Biochemist: The target is an alpha/beta fold hydrolase from Bacillota, possibly a single domain of it, and the design is an 82-residue minibinder.

Target sequence: MGVSQGGMIAQHLAIDYPDMVEKLVLAVSILKPNDVFYNTISRWVELAKTTDYKNLIIDTCESTYTTKRLKLYRLIYPILSKVGKPKDFDRFLIQTKSCVTHNTYNELQEIKCPTLIAGGENDKIVGKEASEEMAKKISGSKLIIYKEFGHGAYEESKSFNQQVIGFLK

Starting binder: SRELVKRFVEFAKKNGKPFRHYLFYPDFNEALLRLVKALAENGIRPHVVFIDVKDPEFLKKKRKIEKIFSSLGLSVEFIILQ

Predicted complex (target, then binder):
């Protein structure tokens, strides 16, 4: 199973080492950059360049979670101005660069193992279209789009864990 | 990247175990704990792989995370990827 960037690793594993992958789960991942992804990454890169770490954290949360979860997170946004450079800032930049170069568009159809693809309807990072496109490329795959959820669907959906378990059994 | 996949495959072959349930997961959180618990309750023993774990703060938490998973009877494998 691969989640977001972990899904990019899982895609390459299933393409390059198919004998090592019996079943595949791709959660909120992407096969290549699309307009939604470029727009979101461009905003985050600009915030990082200007050292605006408060708004980088806020944009990430607002792009990931449902309004229900955000009601709690918005309570802490005012105190984020007291927070300096995030500890994982350099890791964020490395991951962002790796994600923008990921492209399995011409290879993804080589995946023959049973595959579950999970996406959020309101995903503002990769878009639901990323999951839909992967489902078109991987023959016989099962697609689940979580209504009411975004990129955080794998954390916030009460049905996700049981649907993954049901697929793996 | 494909370089990270090659490192993972070499790691997995060196440990000599059949590939069962690897979780390439972005970070340690409560949702991961809930997922791992649910898998364990259904007889599925996952190996959790964190990508780009170069964060010194995350490495300091490694022992605490390992204790939490060990108390649940679960293995956690940390792979440092560039």
């Amino acid at each position: 199973m691969g989640v977001s960037q972990g899904g990019m690793i899982a895609q390459h594993l299933a393409i390059d080492y198919p004998d090592m992958v019996e079943k595949l789960v791709l959660a909120v991942s992407i096969l290549k950059p699309n307009d939604v992804f470029y727009n979101t990454i461009s905003r985050w890169v600009e915030l990082a360049k200007t050292t605006d770490y408060k708004n980088l954290i806020i944009d990430t949360c607002e792009s990931t979670y449902t309004t229900k979860r955000l009601k709690l997170y918005r309570l802490i946004y005012p105190i984020l101005s007291k927070v300096g450079k995030p500890k994982d800032f350099d890791r964020f930049l490395i991951q962002t660069k790796s994600c923008v170069t990921h492209n399995t568009y011409n290879e993804l159809q080589e995946i023959k193992c049973p595959t579950l693809i999970a996406g959020g309807e309101n995903d503002k990072i990769v878009g639901k279209e990323a999951s839909e496109e992967m489902a078109k490329k991987i023959s016989g795959s099962k697609l689940i789009i979580y209504k009411e959820f975004g990129h955080g669907a794998y954390e916030e959906s009460k049905s996700f864990n049981q649907q993954v378990i049901g697929f793996l059994k | 990247s494909r370089e990270l996949v090659k490192r993972f495959v070499e790691f997995a072959k060196k440990n000599g175990k059949p590939f069962r349930h690897y979780l390439f997961y972005p970070d340690f959180n409560e949702a991961l704990l809930r997922l791992v618990k649910a898998l364990a309750e259904n007889g599925i023993r996952p190996h959790v792989v964190f990508i780009d774990v170069k964060d010194p703060e995350f490495l300091k938490k490694k022992r605490k995370i390992e204790k939490i998973f060990s108390s649940l009877g679960l293995s956690v494998e940390f792979i440092i990827l560039q």

What does the site look like?

Structural biologist: It is a strand at the target's N-terminus, flanked by helices carrying both nonpolar and charged side chains. All structures and binding outcomes here are computed, not measured.

Biochemist: Call the best design so far the template, and compare each mutant with it. Are L35Q and Q82K worth making in the binder?

Structural biologist: Probably not; binding is predicted to fall. Leu35, in binder helix 2, rests against target Met1 and Asn161. Glutamine keeps these neighbors and hydrogen-bonds to Asn161, but binder Pro26 and Ile51 lose contacts. Position 82 has no stable partner either way. The new bond may not repay the cost of partly burying a polar group.

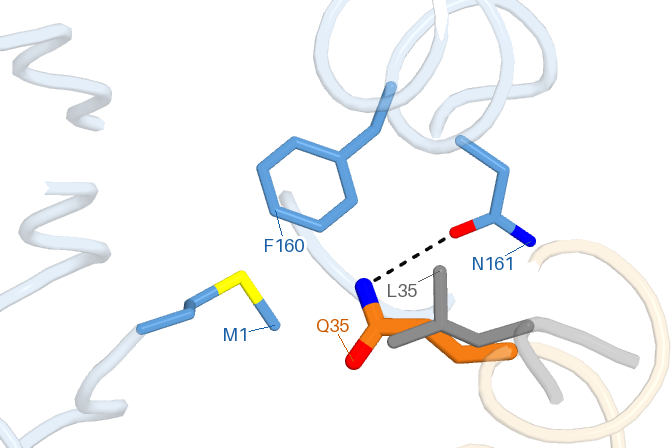
L35Q beside target Met1, Phe160 and Asn161, with the old side chain gray, the new one orange and target residues blue. Dashes in these pictures mark polar contacts in a single prediction; the discussion ignores those that don't recur across predictions.

Biochemist: Explain what F24Q with A31H does.

Structural biologist: It impairs predicted binding. Phe24, in binder strand 1, pairs its backbone with target Met1 and Val3 and lays its ring against Gly6, Ile9 and Leu13. Glutamine loses Ile9, Leu13 and the backbone pairing with Val3, though it still hydrogen-bonds there. In helix 2, His31 gains a bond to the backbone of target Glu155 while binder Arg34 loses its own. Lost nonpolar contact is a plausible cause, but either edit could contribute.

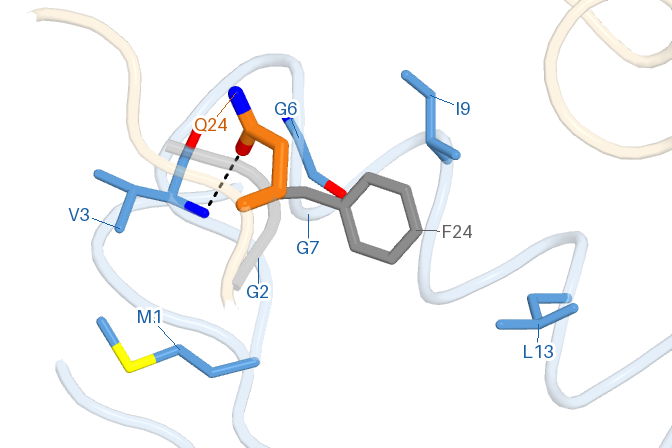
F24Q with target Met1, Val3, Gly6, Ile9 and Leu13.

Biochemist: If we introduce F19M and I44M, should we expect improvement?

Structural biologist: No, expect no meaningful change. Both sit in binder loops. Met19 only grazes target Glu22, where phenylalanine had no lasting contact. Met44 keeps isoleucine's contact with target Leu168 and adds Lys169, without evident benefit. The template stays.

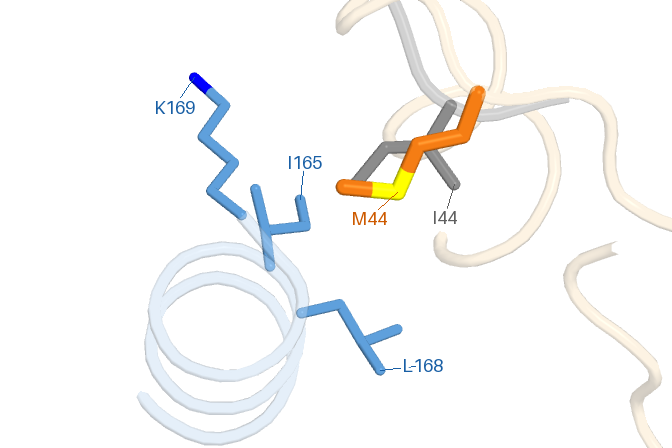
I44M near target Ile165, Leu168 and Lys169.

Biochemist: Do D27E and D52Y weaken or strengthen binding?

Structural biologist: Neither; predicted binding is steady. Both binder aspartates lie at the fringe of target Arg91. Tyr52, in strand 2, settles against that arginine, while Glu27, in a loop, approaches the like charge of target Glu155. Binder Ile51 also loses its backbone bond to Arg91, so gains and losses may cancel.

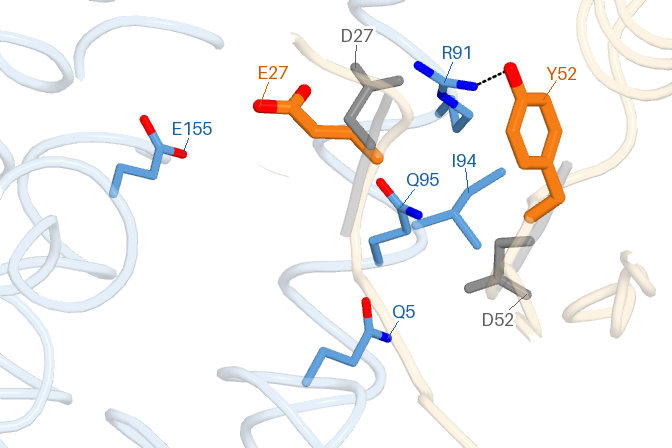
D52Y and D27E around target Arg91, Gln95 and Glu155.

Biochemist: Up, down or flat after F19D and F24M?

Structural biologist: Flat, by prediction. Binder position 19 still has no regular partner. Met24 preserves the backbone pairing with target Met1 and Val3 and covers Gly6 and Ile9, though not Leu13. A flexible nonpolar side chain can apparently stand in for the ring.

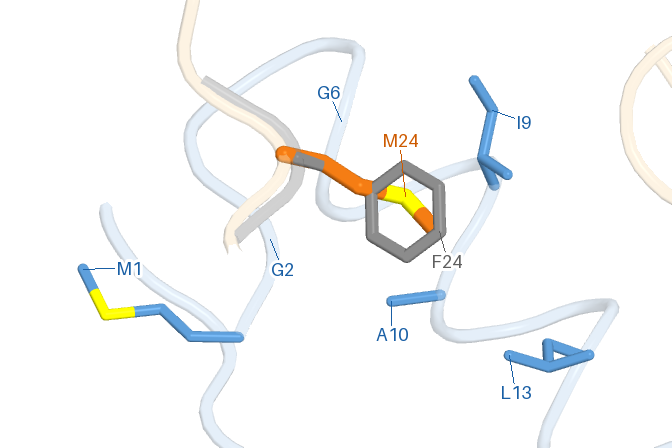
F24M with target Met1, Gly6, Ile9 and Leu13.

Biochemist: Tell me whether F24R with A38T improves affinity.

Structural biologist: No, predicted affinity drops sharply. Arg24 loses the strand pairing and all of phenylalanine's nonpolar contacts, merely brushing target Gln5. Thr38, in helix 2, meets target Ile165 more fully than alanine does. The likely problem is putting a charge on the greasy patch that both phenylalanine and methionine cover.

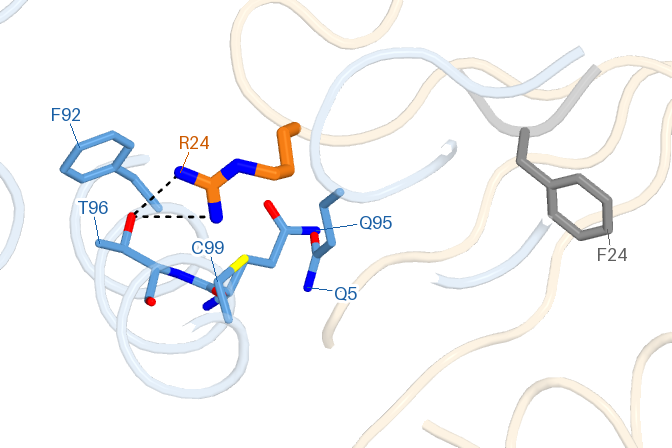
F24R, with the old binder overlaid on the new pose, near target Gln5, Phe92, Gln95 and Cys99.

Biochemist: Is L23E with D27T worth it?

Structural biologist: Probably not; weaker binding is predicted. Binder position 23, in strand 1, skims target Met1 before and after, and Thr27 gives up aspartate's faint contact with Arg91. Binder Tyr25 leaves target Tyr154, and Ile51 loses its bond to target Arg91. Glutamate may unsettle the pairing strand, but the edited residues' own contacts explain little.

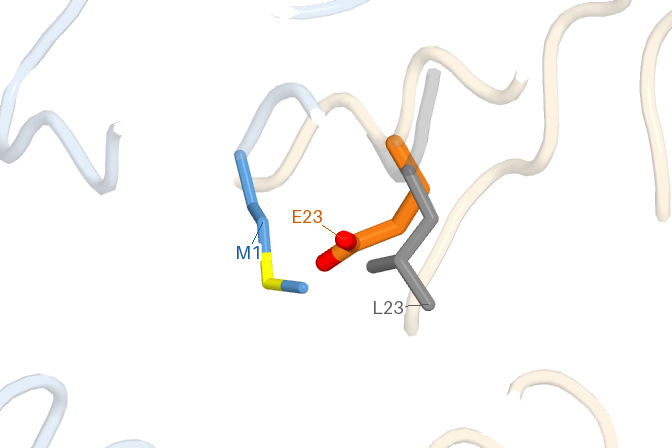
L23E beside target Met1.

Biochemist: What do Y25W and D55E do to binding?

Structural biologist: They leave predicted binding essentially unchanged. In strand 1, Trp25 retains tyrosine's contacts with target Val3 and Tyr154 and also reaches Met1. Loop residue 55 loses a marginal contact with target Lys87. There seems to be room for a larger ring but no reward, so the starting design remains the template.

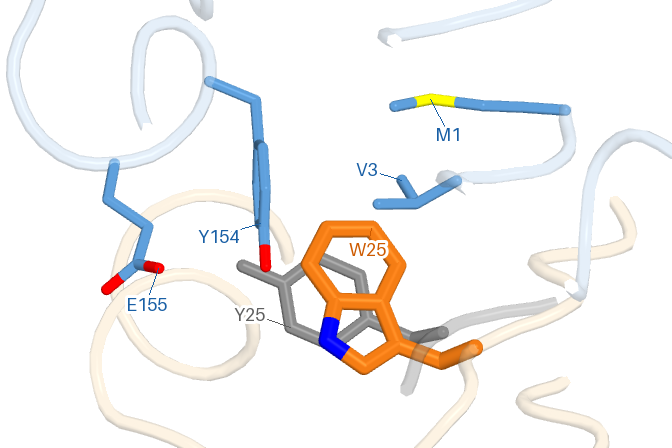
Y25W among target Met1, Val3, Tyr154 and Glu155.

Biochemist: Should we expect improvement from S1M and L32I?

Structural biologist: Yes, better binding is expected, and this mutant becomes the template. At the binder's N-terminus, serine hardly reaches target His12, whereas methionine lies against Gln5, Met8, His12 and Ser98. Binder Asp52 gains a salt bridge to target Arg91 as Ile51 loses its bond there. Position 32, in helix 2, makes no sustained contact with either side chain. Added burial by methionine is the simplest reading, though an indirect effect of Ile32 is possible.

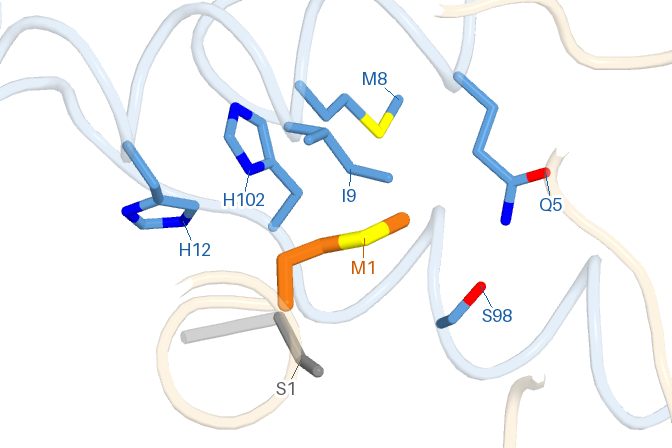
S1M with target Gln5, Met8, His12 and Ser98.

Biochemist: Do K13R and K61R weaken or strengthen binding?

Structural biologist: They strengthen it in the prediction, and both join the template. Arg13, in helix 1, stays peripheral, grazing target Tyr17 as well as Met20. Arg61, in helix 3, shares lysine's like-charge proximity to target Arg91 but now lies against it; arginines can stack despite their charge. The backbones of binder Pro26 and Ile51 gain bonds to target Gln95, and binder Ile79 meets target Ile9, although binder Met1 leaves target Ser98. The benefit may lie in this wider adjustment.

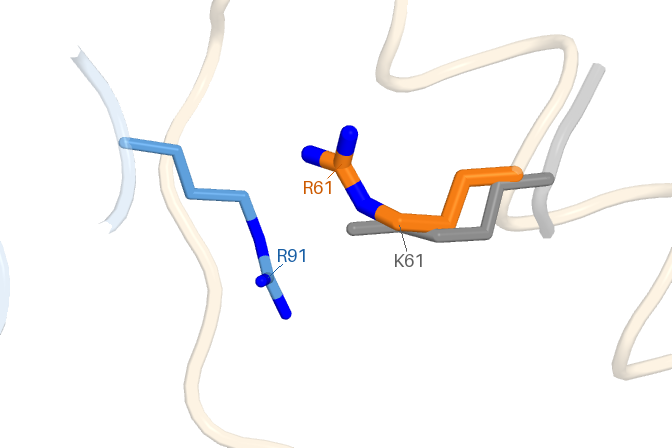
K61R beside target Arg91.

Biochemist: Up, down or flat with L4R and L39F?

Structural biologist: Far down, as modelled. Arg4, in helix 1, leans on target Ile9, which leucine only skims. Phe39, in helix 2, meets target Ile165 just as leucine does. Binder Arg20 loses its salt bridge to target Glu22, and the packing of binder Arg61 and Ile79 goes too. Charge beside a nonpolar residue, or an oversized ring, might shift the binder.

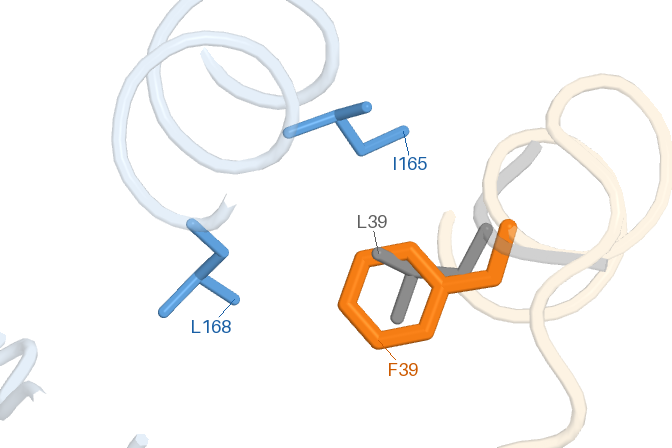
L39F near target Ile165 and Leu168.

Biochemist: Can you tell me whether M1Y with A31D improves affinity?

Structural biologist: It does not; computed affinity falls steeply. Binder Tyr1 keeps methionine's contacts with target Met8 and Ile9 and hydrogen-bonds to Gln5 and Ser98. Binder Ala31 fits against target Tyr154 and Glu155; aspartate loses Tyr154 and puts negative charge beside Glu155, despite a salt bridge to Arg69. Along the same helix, binder Arg34 and Asn42 lose their hydrogen bonds. Since the His31 mutant also loses the Arg34 bond, I suspect position 31 needs to stay small, though neither mutant isolates it.

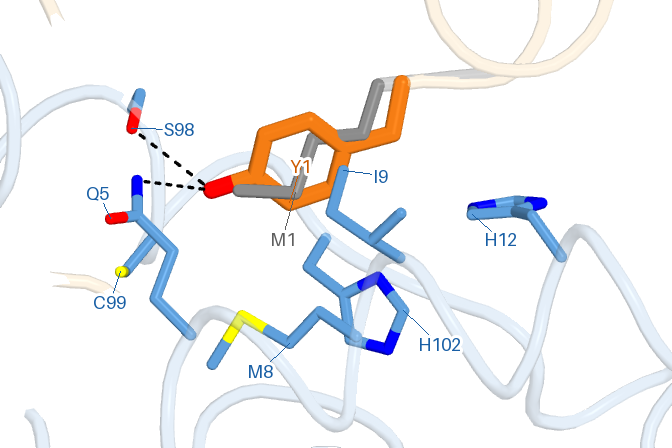
M1Y among target Gln5, Met8, Ile9, His12, Ser98 and His102.

Biochemist: Are R34K and L81E worth making?

Structural biologist: Not for binding; no change is expected. Lys34 lacks arginine's bond to the backbone of target Glu155. Near the binder's C-terminus, Glu81 exchanges leucine's packing against target Gln95 and Ser98 for hydrogen bonds to Gln5 and Ser98. These trades may balance.

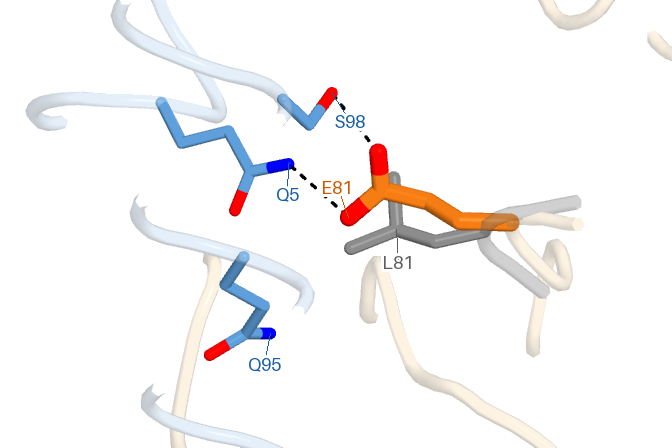
L81E with target Gln5, Gln95 and Ser98.

Biochemist: Explain the effect of I79V and L81I.

Structural biologist: Predicted binding stays about the same. The shorter Val79, in strand 3, nearly loses isoleucine's contact with target Ile9, and Ile81 keeps target Gln95 but not Ser98. This edge seems to tolerate modest trimming.

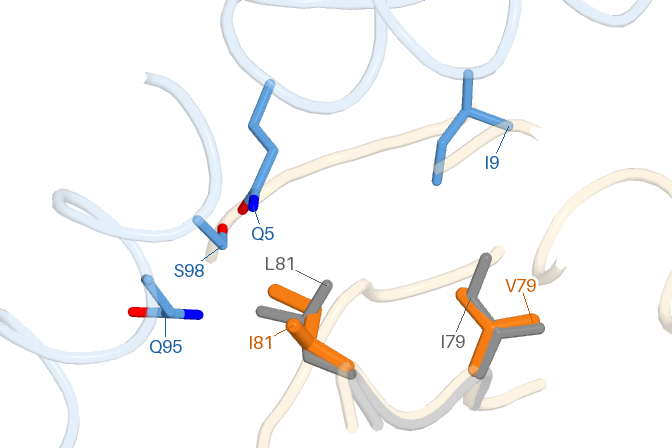
L81I and I79V near target Gln5, Ile9, Gln95 and Ser98.

Biochemist: If we introduce L39E and N42F, should the binder improve?

Structural biologist: No, expect a large decline. Glu39 still meets target Ile165, but with a charged side chain in place of a nonpolar one. Phe42, also in helix 2, stays against target Ile165 and Lys169 but cannot make asparagine's hydrogen bond to Lys169. Either change could be costly.

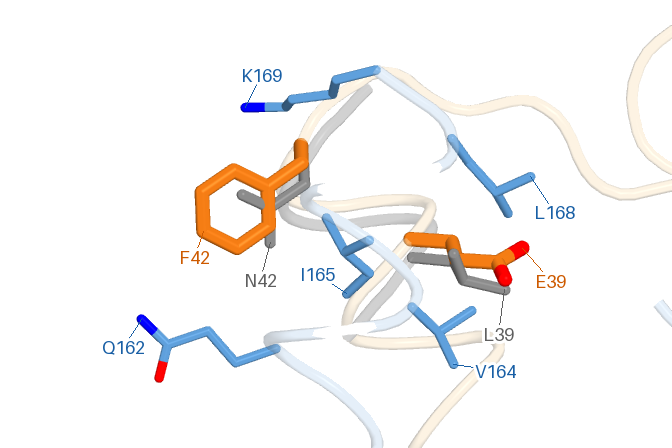
N42F and L39E beside target Ile165, Leu168 and Lys169.

Biochemist: Which design is best overall?

Structural biologist: The template carrying S1M, L32I, K13R and K61R. It is predicted to bind far better than the start, with a confidently modelled interface.

Its sequence: MRELVKRFVEFARKNGKPFRHYLFYPDFNEAILRLVKALAENGIRPHVVFIDVKDPEFLKRKRKIEKIFSSLGLSVEFIILQ

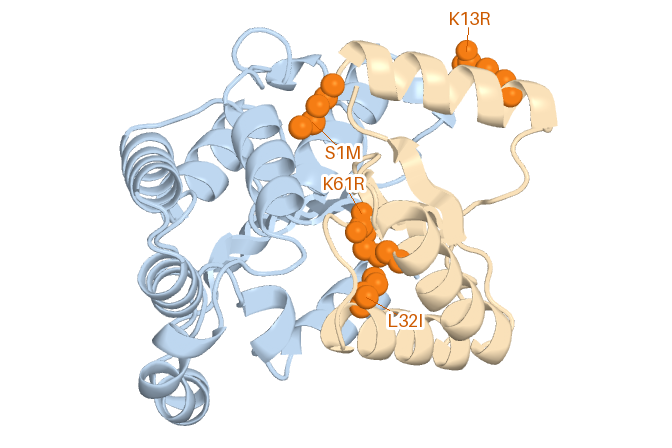
The whole final complex, with the target pale blue, the binder pale orange and side chains that differ from the start as orange spheres.

Biochemist: So what does this target want from a binder?

Structural biologist: The predictions favor a binder strand whose Tyr22 and Phe24 pair with the target's N-terminal strand, with phenylalanine or methionine at 24 covering target Gly6 and Ile9, and an aromatic residue at 25. On one flank, binder Val5 and Val9 cover nonpolar helix surface and Arg2 pairs with target Asp16. On the other, they favor the binder's small Ala31, its leucines at 35 and 39, and Asn42 bonding to target Lys169. Methionine at binder position 1 and arginine at 61 accompany the gains.

Because the edits come in pairs, individual preferences remain inferences. The predictions argue against polar or charged replacements at binder positions 23, 24, 35 and 39, extra bulk at 31 or 39, and assuming that a new hydrogen bond makes a better design.